Designing a small binder for the phosphatase NudJ

A tryptophan on a strand of NudJ, a phosphatase from Gammaproteobacteria, offers its broad ring to a binder amid leucines, a phenylalanine and several charged residues.

Target sequence: MSYRSGQFWQPDVTVATVVERDGLLLMVEERVAGNAVFNQPAGHLEPDESIVQAAIRETLEETGWQVEPQAFIGAYQWAAPESGRHYLRMAFAAAPVAHVPERGLDEGIIAAHWLSPDAIQALSERHRSPLVWRTVRDYLDGRRHPLSILQSL

Starting binder, 64 residues with two helices: NEPLPGETPDERRQRLMRADLKVLAILIEGNRRAVAAGIPTPAEDRVAVARAKRMRRDILEKYQ

The two are predicted to dock like this:
């Protein structure tokens, strides 16, 4: 039995990846309401994919990097004060595998950047949300869960 | 981006320009480190860095 859309309140389910190479983390600069802001590669879960598949897809679409998720960092709930939207972010640690030749960035993406954690912290006034730094901090603190904690039945 | 209490229009312009300079410096240094580490820098990233360097130079020349 399937449930019809809109019968229950639903949060915005998103994925995000922390991708590290040589002490630098992969970040996305995007235009939101005319402002340049910084986030991990991130986006909404879509129909007909697992959350792990969404993490791979969003990272590729936003940065051109193929990645392999290695661990689940955590699930984060945040109610955005201005919009009232309720986000459920599922964050992954992922290894960069390869950069795919340029095929255009998603609408609204200015550029991808490799930044040290200190540089990311220094950009705090331009973070897309409080989830940006929380995700970095928990990653650096070693928060890792096996991907098997997430099941796609 | 809104004026701070008691802030003149010129003080606001200077504050926003200093914030922009901070962001530009961070992005330029990030690219330098990524290149030094052998991380691929695709064409769009090279264009973005060149633009950032130009913007920073222009701001600094205006406030000599």
């Amino acid at each position: 039995m399937s449930y019809r859309s809109g019968q229950f309140w639903q949060p915005d389910v998103t994925v995000a990846t922390v991708v590290e190479r040589d002490g630098l983390l992969l970040m996305v600069e995007e235009r939101v309401a005319g402002n340049a802001v910084f986030n991990q590669p991130a986006g909404h879960l879509e129909p007909d994919e697992s959350i792990v598949q969404a993490a791979i897809r969003e990272t590729l679409e936003e940065t051109g990097w193929q990645v392999e998720p290695q661990a689940f960092i955590g699930a984060y709930q945040w109610a955005a004060p201005e919009s009232g939207r309720h986000y459920l972010r599922m964050a992954f640690a992922a290894a960069p595998v390869a950069h795919v030749p340029e095929r255009g960035l998603d609408e609204g993406i200015i550029a991808a950047h490799w930044l040290s954690p200190d540089a990311i912290q220094a950009l705090s006034e331009r973070h897309r949300s409080p989830l940006v730094w929380r995700t970095v901090r928990d990653y650096l603190d070693g928060r890792r869960h096996p991907l098997s904690i997430l099941q796609s039945l | 981006n809104e004026p701070l209490p008691g802030e003149t229009p010129d003080e606001r312009r200077q504050r926003l320009m200093r914030a922009d300079l901070k962001v530009l410096a961070i992005l330029i240094e990030g690219n330098r480190r990524a290149v030094a580490a052998g991380i691929p820098t695709p064409a769009e990233d090279r264009v973005a860095v060149a633009r950032a360097k130009r913007m920073r130079r222009d701001i600094l020349e205006k406030y000599q």

Nothing here comes from a binding experiment; every structure and outcome is predicted. Each round mutates the parent sequence, meaning the best binder so far. Mutated residues are always the binder's, and the partners they touch are the target's.

Round 1 puts glutamine in place of Asp20, serine in place of Gly30 and aspartate in place of Glu44. Asp20 forms a salt bridge with target Arg126; the others only graze the target. Where does this variant stand?

Result: Level with the parent in predicted binding, so the parent stays. Gln20 hydrogen-bonds to Arg126 and Asp44 rests against Leu105, while binder Ala34 leaves Trp114. Gains and losses may cancel.

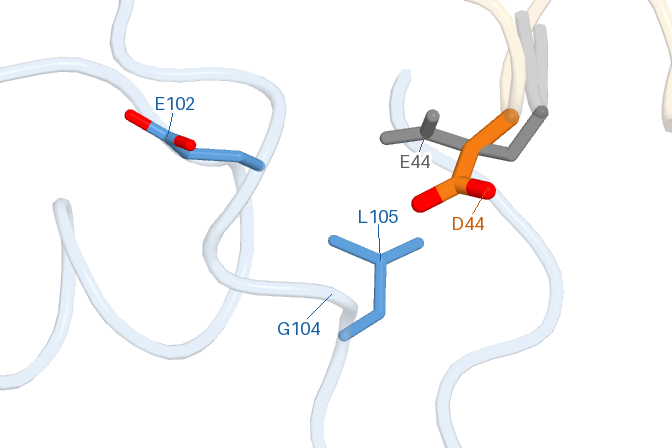
Aspartate (orange) in place of Glu44 (gray), with target Glu102, Gly104 and Leu105 (blue). In every panel, a dashed line is a polar contact in that particular model; some don't hold up in repeat predictions, and the text doesn't count them.

Round 2 tries serine in place of Asn1, phenylalanine in place of Ile26 and serine in place of Ala34. Ile26 lies against target Ala119, Ala122 and Leu123, and Ala34 against Trp114. How does affinity change?

Result: Predicted affinity falls steeply, and no reliable pose emerges. The ring may crowd the target helix, though the serines could contribute.

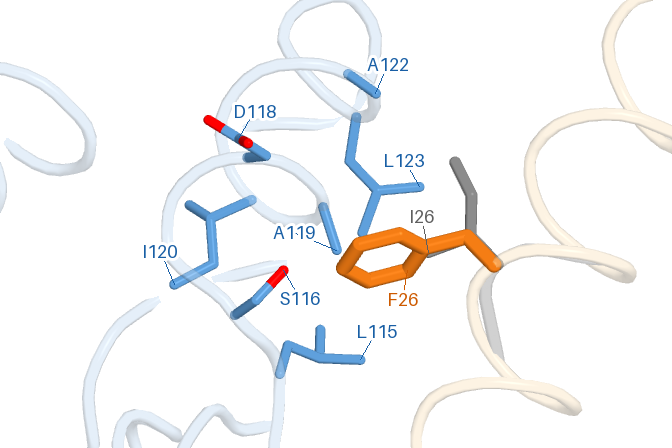
Phenylalanine in place of Ile26, overlaid on the parent's pose near target Ala119, Ala122 and Leu123.

In round 3, could glycine in place of Asp20, the partner of target Arg126, tighten the hold?

Result: No, the modelled hold is far looser. Gly20 makes no lasting contact and the binder sits differently, perhaps because flexible glycine unsettles the first helix besides removing the bridge.

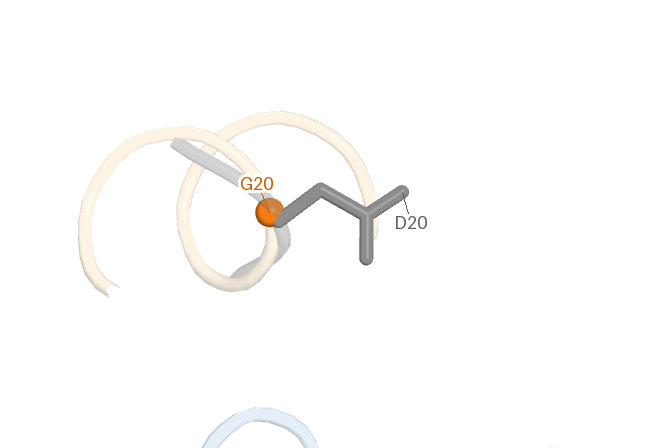
Glycine in place of Asp20, with the parent overlaid on the new pose.

Round 4 tests only aspartate in place of Glu44, a second-helix residue that brushes target Leu105. Does the binder attach better?

Result: Yes, it is predicted to attach better, and Asp44 is carried forward. It has no stable partner, and binder Lys22 and Pro42 lose their packing against Ala122 and His99, so the contacts do not explain the gain.

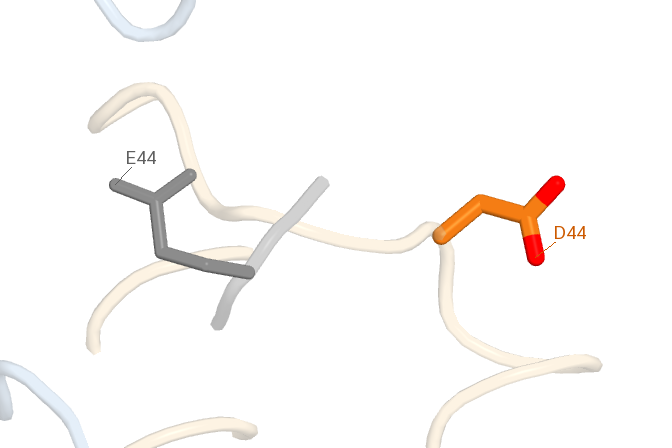
Aspartate in place of Glu44, with the earlier binder overlaid on the new pose.

Round 5 brings phenylalanine in place of Ile26, isoleucine in place of Gly30 and tryptophan in place of Arg51. Ile26 meets the target helix, Gly30 skims Trp114 and Leu115, and Arg51 skims Ala111. Where does the variant rank?

Result: Far behind the parent in computed binding, with no dependable placement. Added bulk plausibly holds the surfaces apart.

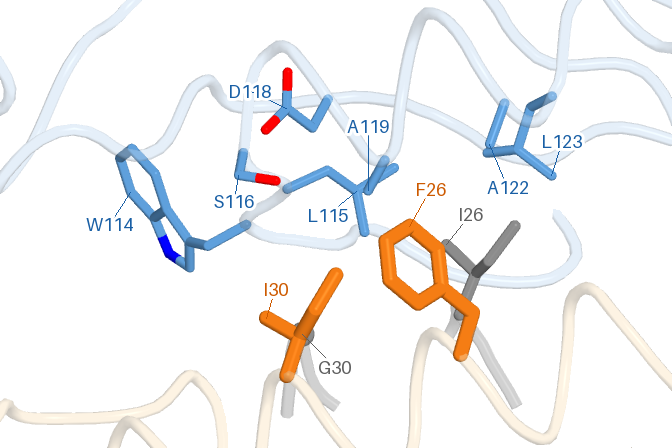
Phenylalanine in place of Ile26 and isoleucine in place of Gly30, near target Trp114, Leu115 and Leu123.

Round 6 puts lysine in place of Ala19, glutamate in place of Asp20 and arginine in place of Met55. Ala19 grazes target Arg126, Asp20 bridges to it, and Met55 has no partner. What happens to affinity?

Result: It is predicted to stay similar, and nothing is kept. Lys19 pairs with Glu125, binder Pro42 regains His99, and binder Asp45 hydrogen-bonds to Ala112's backbone. Glu20 and Arg55 find no partners, so the lost bridge may offset these gains.

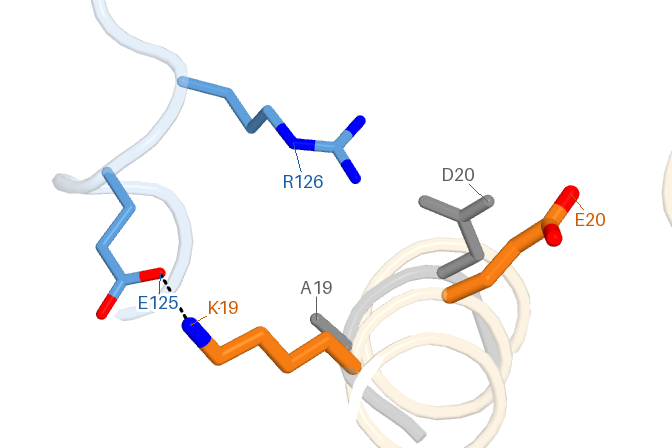
Lysine in place of Ala19 and glutamate in place of Asp20, with target Glu125 and Arg126.

Round 7 tries tryptophan in place of Val23, glutamine in place of Leu27 and asparagine in place of Ala37. Val23 touches target Phe38, Leu123 and Arg126; Leu27 touches Phe38, His113 and Leu115; Ala37 touches Asp22. Could the hold tighten?

Result: No, the predicted hold is much looser and the pose uncertain. An oversized ring and a polar amide probably suit this oily patch poorly.

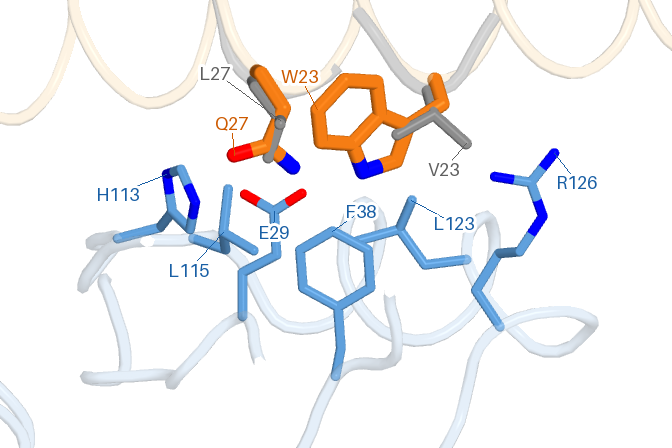
Tryptophan in place of Val23 and glutamine in place of Leu27, overlaid on the parent's pose near target Phe38, Leu115 and Leu123.

Round 8 brings glutamate in place of Ala19, tryptophan in place of Ile26 and leucine in place of Arg33. These sit by target Arg126, the Ala119 helix and Leu24, respectively. Does attachment improve?

Result: No, modelled attachment is far poorer, without a trustworthy pose. Every variant with a ring at 26 has fared this way, suggesting limited room, although none tests the ring alone.

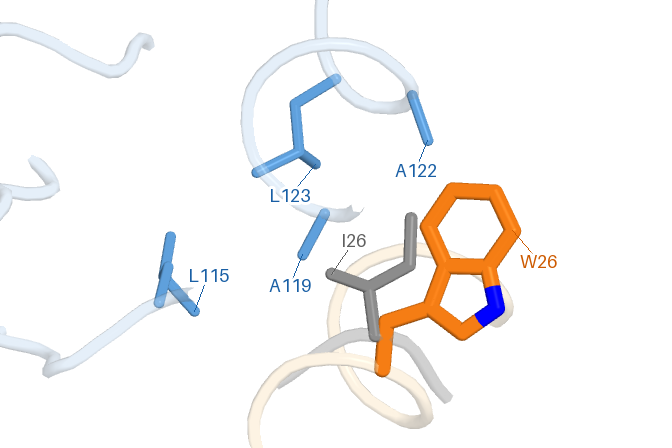
Tryptophan in place of Ile26, with target Leu115, Ala119, Ala122 and Leu123.

In round 9, where does glutamate in place of Asp20, lengthening the acid paired with target Arg126, leave the binder?

Result: Level with the parent in predicted binding, so Asp20 stays. Glu20 only brushes Arg126, which suggests the bridge is dispensable and glycine's cost lay elsewhere.

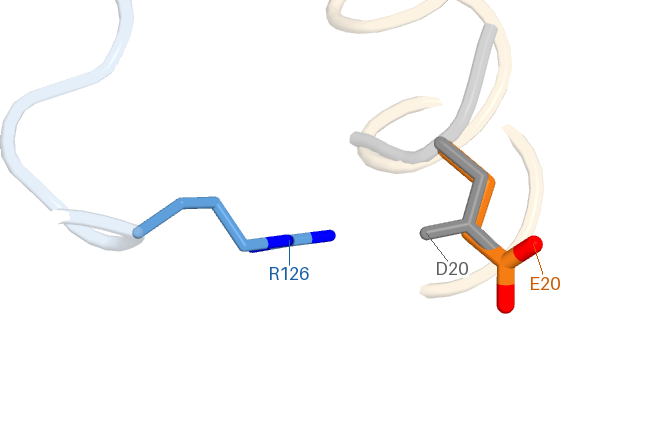
Glutamate in place of Asp20, with target Arg126.

Round 10 puts glutamate in place of Pro42, alanine in place of Val47 and arginine in place of Met55. None of these second-helix residues consistently touches the target. How does affinity respond?

Result: Computed affinity rises, and all three mutations are kept. Only Arg55 gains a contact, a salt bridge to Glu29. That is a plausible cause, but Arg55 formed no bridge in round 6, so its companions may matter.

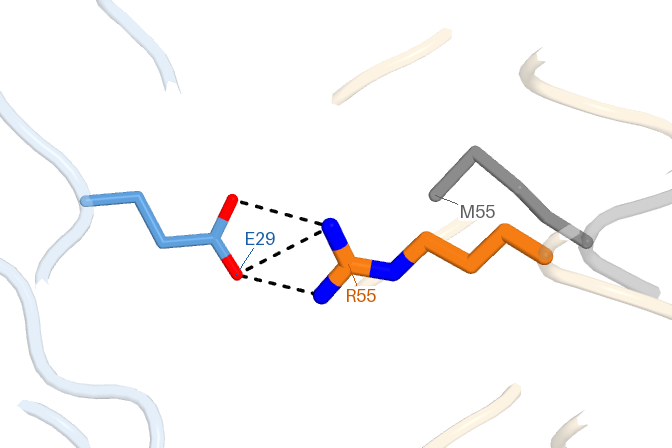
Arginine in place of Met55, with target Glu29.

Round 11 tries glutamate in place of Val23 and tyrosine in place of both Ala34 and Ile39. Val23 occupies the target's Phe38 patch, Ala34 meets Trp114, and Ile39 nestles among Arg21, Trp65 and Trp114. Could this grip more tightly?

Result: No, the expected grip is far weaker, and no pose is convincing. Burying a charge and crowding Trp114 are both possible causes.

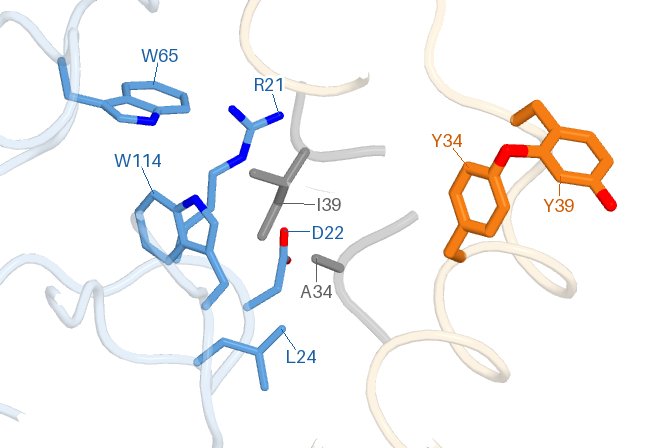
Tyrosine in place of Ile39 and Ala34, overlaid on the parent's pose near target Arg21, Trp65 and Trp114.

Round 12 tests leucine in place of Pro40, a loop residue resting on target Trp65 and His99. Does the binder attach better than before?

Result: Yes, predicted attachment improves, and Leu40 joins the parent sequence. It lies against Trp114, while binder Ile39 gains Leu24 and binder Ile26 loses Ala122. Leucine may cover the ring more effectively, or removing proline may let the loop settle.

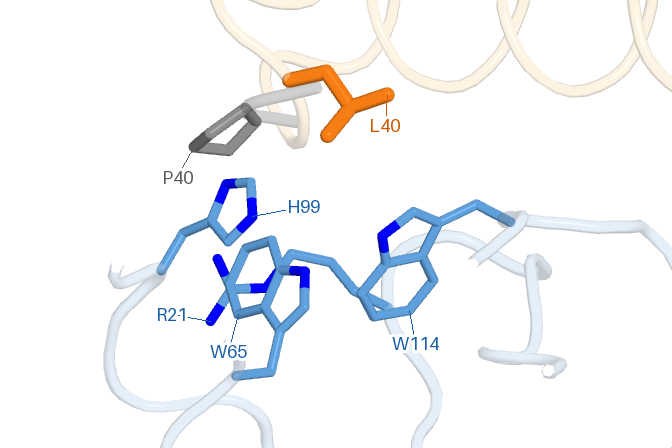
Leucine in place of Pro40, with target Arg21, Trp65, His99 and Trp114.

Round 13 brings serine in place of Asp20, isoleucine in place of Val23 and glutamate in place of Arg55. Asp20 and Arg55 bridge to target Arg126 and Glu29, and Val23 meets the Phe38 patch. Where does this variant stand?

Result: Behind the parent in modelled binding. Ile23 keeps valine's partners, Ser20 has none, and Glu55 lies near Glu29, where like charges probably repel.

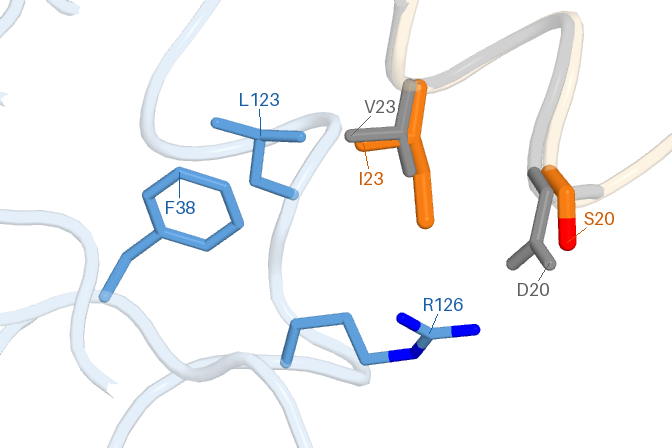
Isoleucine in place of Val23 and serine in place of Asp20, with target Phe38, Leu123 and Arg126.

In round 14, how does asparagine in place of Asp44, now grazing target His99 and Pro101, change affinity?

Result: Predicted affinity is about unchanged, and Asp44 stays. Asn44 makes the same glancing contacts, so charge seems unimportant here.

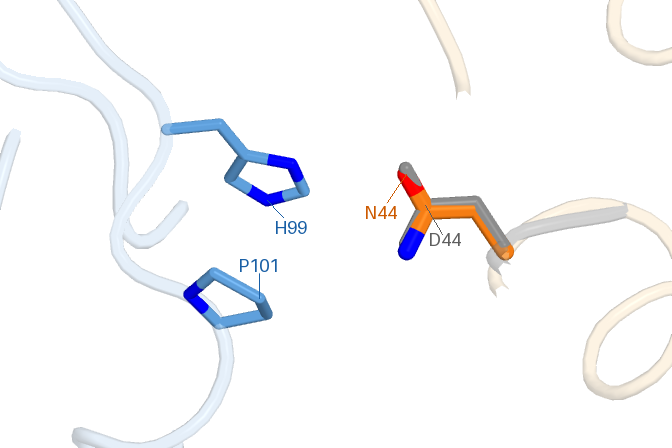
Asparagine in place of Asp44, with target His99 and Pro101.

Round 15 puts leucine in place of Ala19 and alanine in place of both Leu27 and Leu40. Ala19 skims target Arg126, Leu27 covers Phe38, His113 and Leu115, and Leu40 covers Trp114. Could the hold be firmer?

Result: No, the computed hold is much looser. Ala27 scarcely reaches His113 and Ala40 loses contact. Leu19 leans on Glu125 and Arg126, and binder Lys22 engages Ala122, but these apparently cannot replace the lost hydrophobic packing.

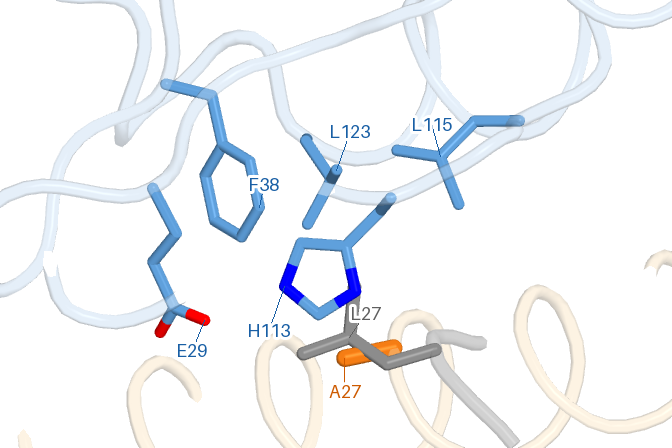
Alanine in place of Leu27, with target Phe38, His113 and Leu115.

In round 16, does histidine in place of Leu40, which rests on target Trp114, improve attachment?

Result: No, it is predicted to be about as before, and Leu40 stays. His40 also lies against Trp114, perhaps doing the same job. Binder Ile26 and Arg51 gain Ala122 and Ala111, while binder Ala34 and Ile39 lose Trp114 and Trp65.

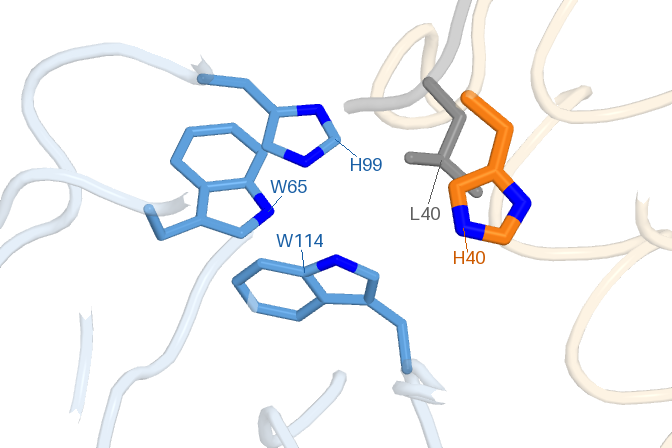
Histidine in place of Leu40, with target Trp65, His99 and Trp114.

Round 17 tries leucine in place of Val23, tyrosine in place of Leu40 and glutamine in place of Arg55. These meet the target's Phe38 patch, Trp114 and Glu29, respectively. How does the variant compare?

Result: Far behind the parent in predicted binding. Leu23 keeps valine's partners and Tyr40 touches His99 and Trp114, but Gln55 only grazes Glu29 and Ile110, and binder Ile39 loses Leu24. The missing bridge and extra bulk may share the blame.

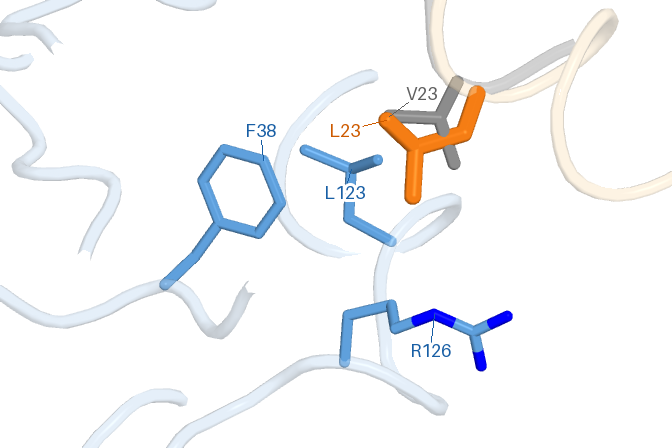
Leucine in place of Val23, with target Phe38, Leu123 and Arg126.

The best design comes from round 12, carries Leu40, Glu42, Asp44, Ala47 and Arg55, and is predicted to bind far better than the start, in a confidently modelled pose.

Final sequence: NEPLPGETPDERRQRLMRADLKVLAILIEGNRRAVAAGILTEADDRAAVARAKRRRRDILEKYQ

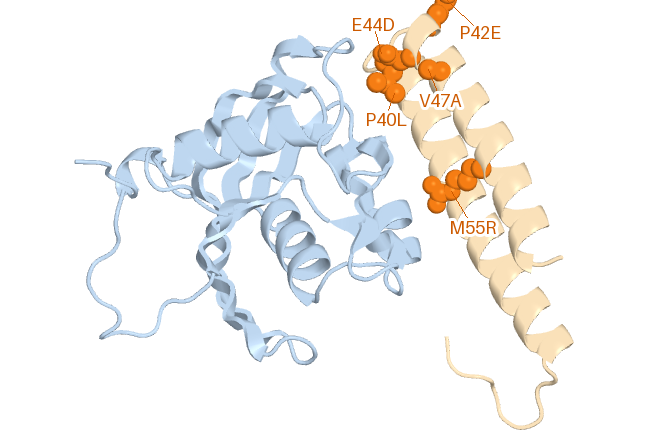
The final complex, with the target pale blue, the binder pale orange and side chains that differ from the start as orange spheres.

The predictions favor medium-sized hydrophobic side chains on the binder's first helix: Val23 and Leu27 over target Phe38, and Ile26 against target Ala119 and Leu123. Around target Trp114 they favor a small Ala34, Ile39, and leucine or histidine at 40. They also favor arginine at 55, facing target Glu29, and aspartate or asparagine at 44. Position 20, beside target Arg126, accepts aspartate, glutamate and apparently glutamine.

They disfavor glycine at 20 and, judging only from combined mutations, rings at 26, tryptophan or an acid at 23, small or polar residues at 27, tyrosines at 34 and 39, and an acid at 55.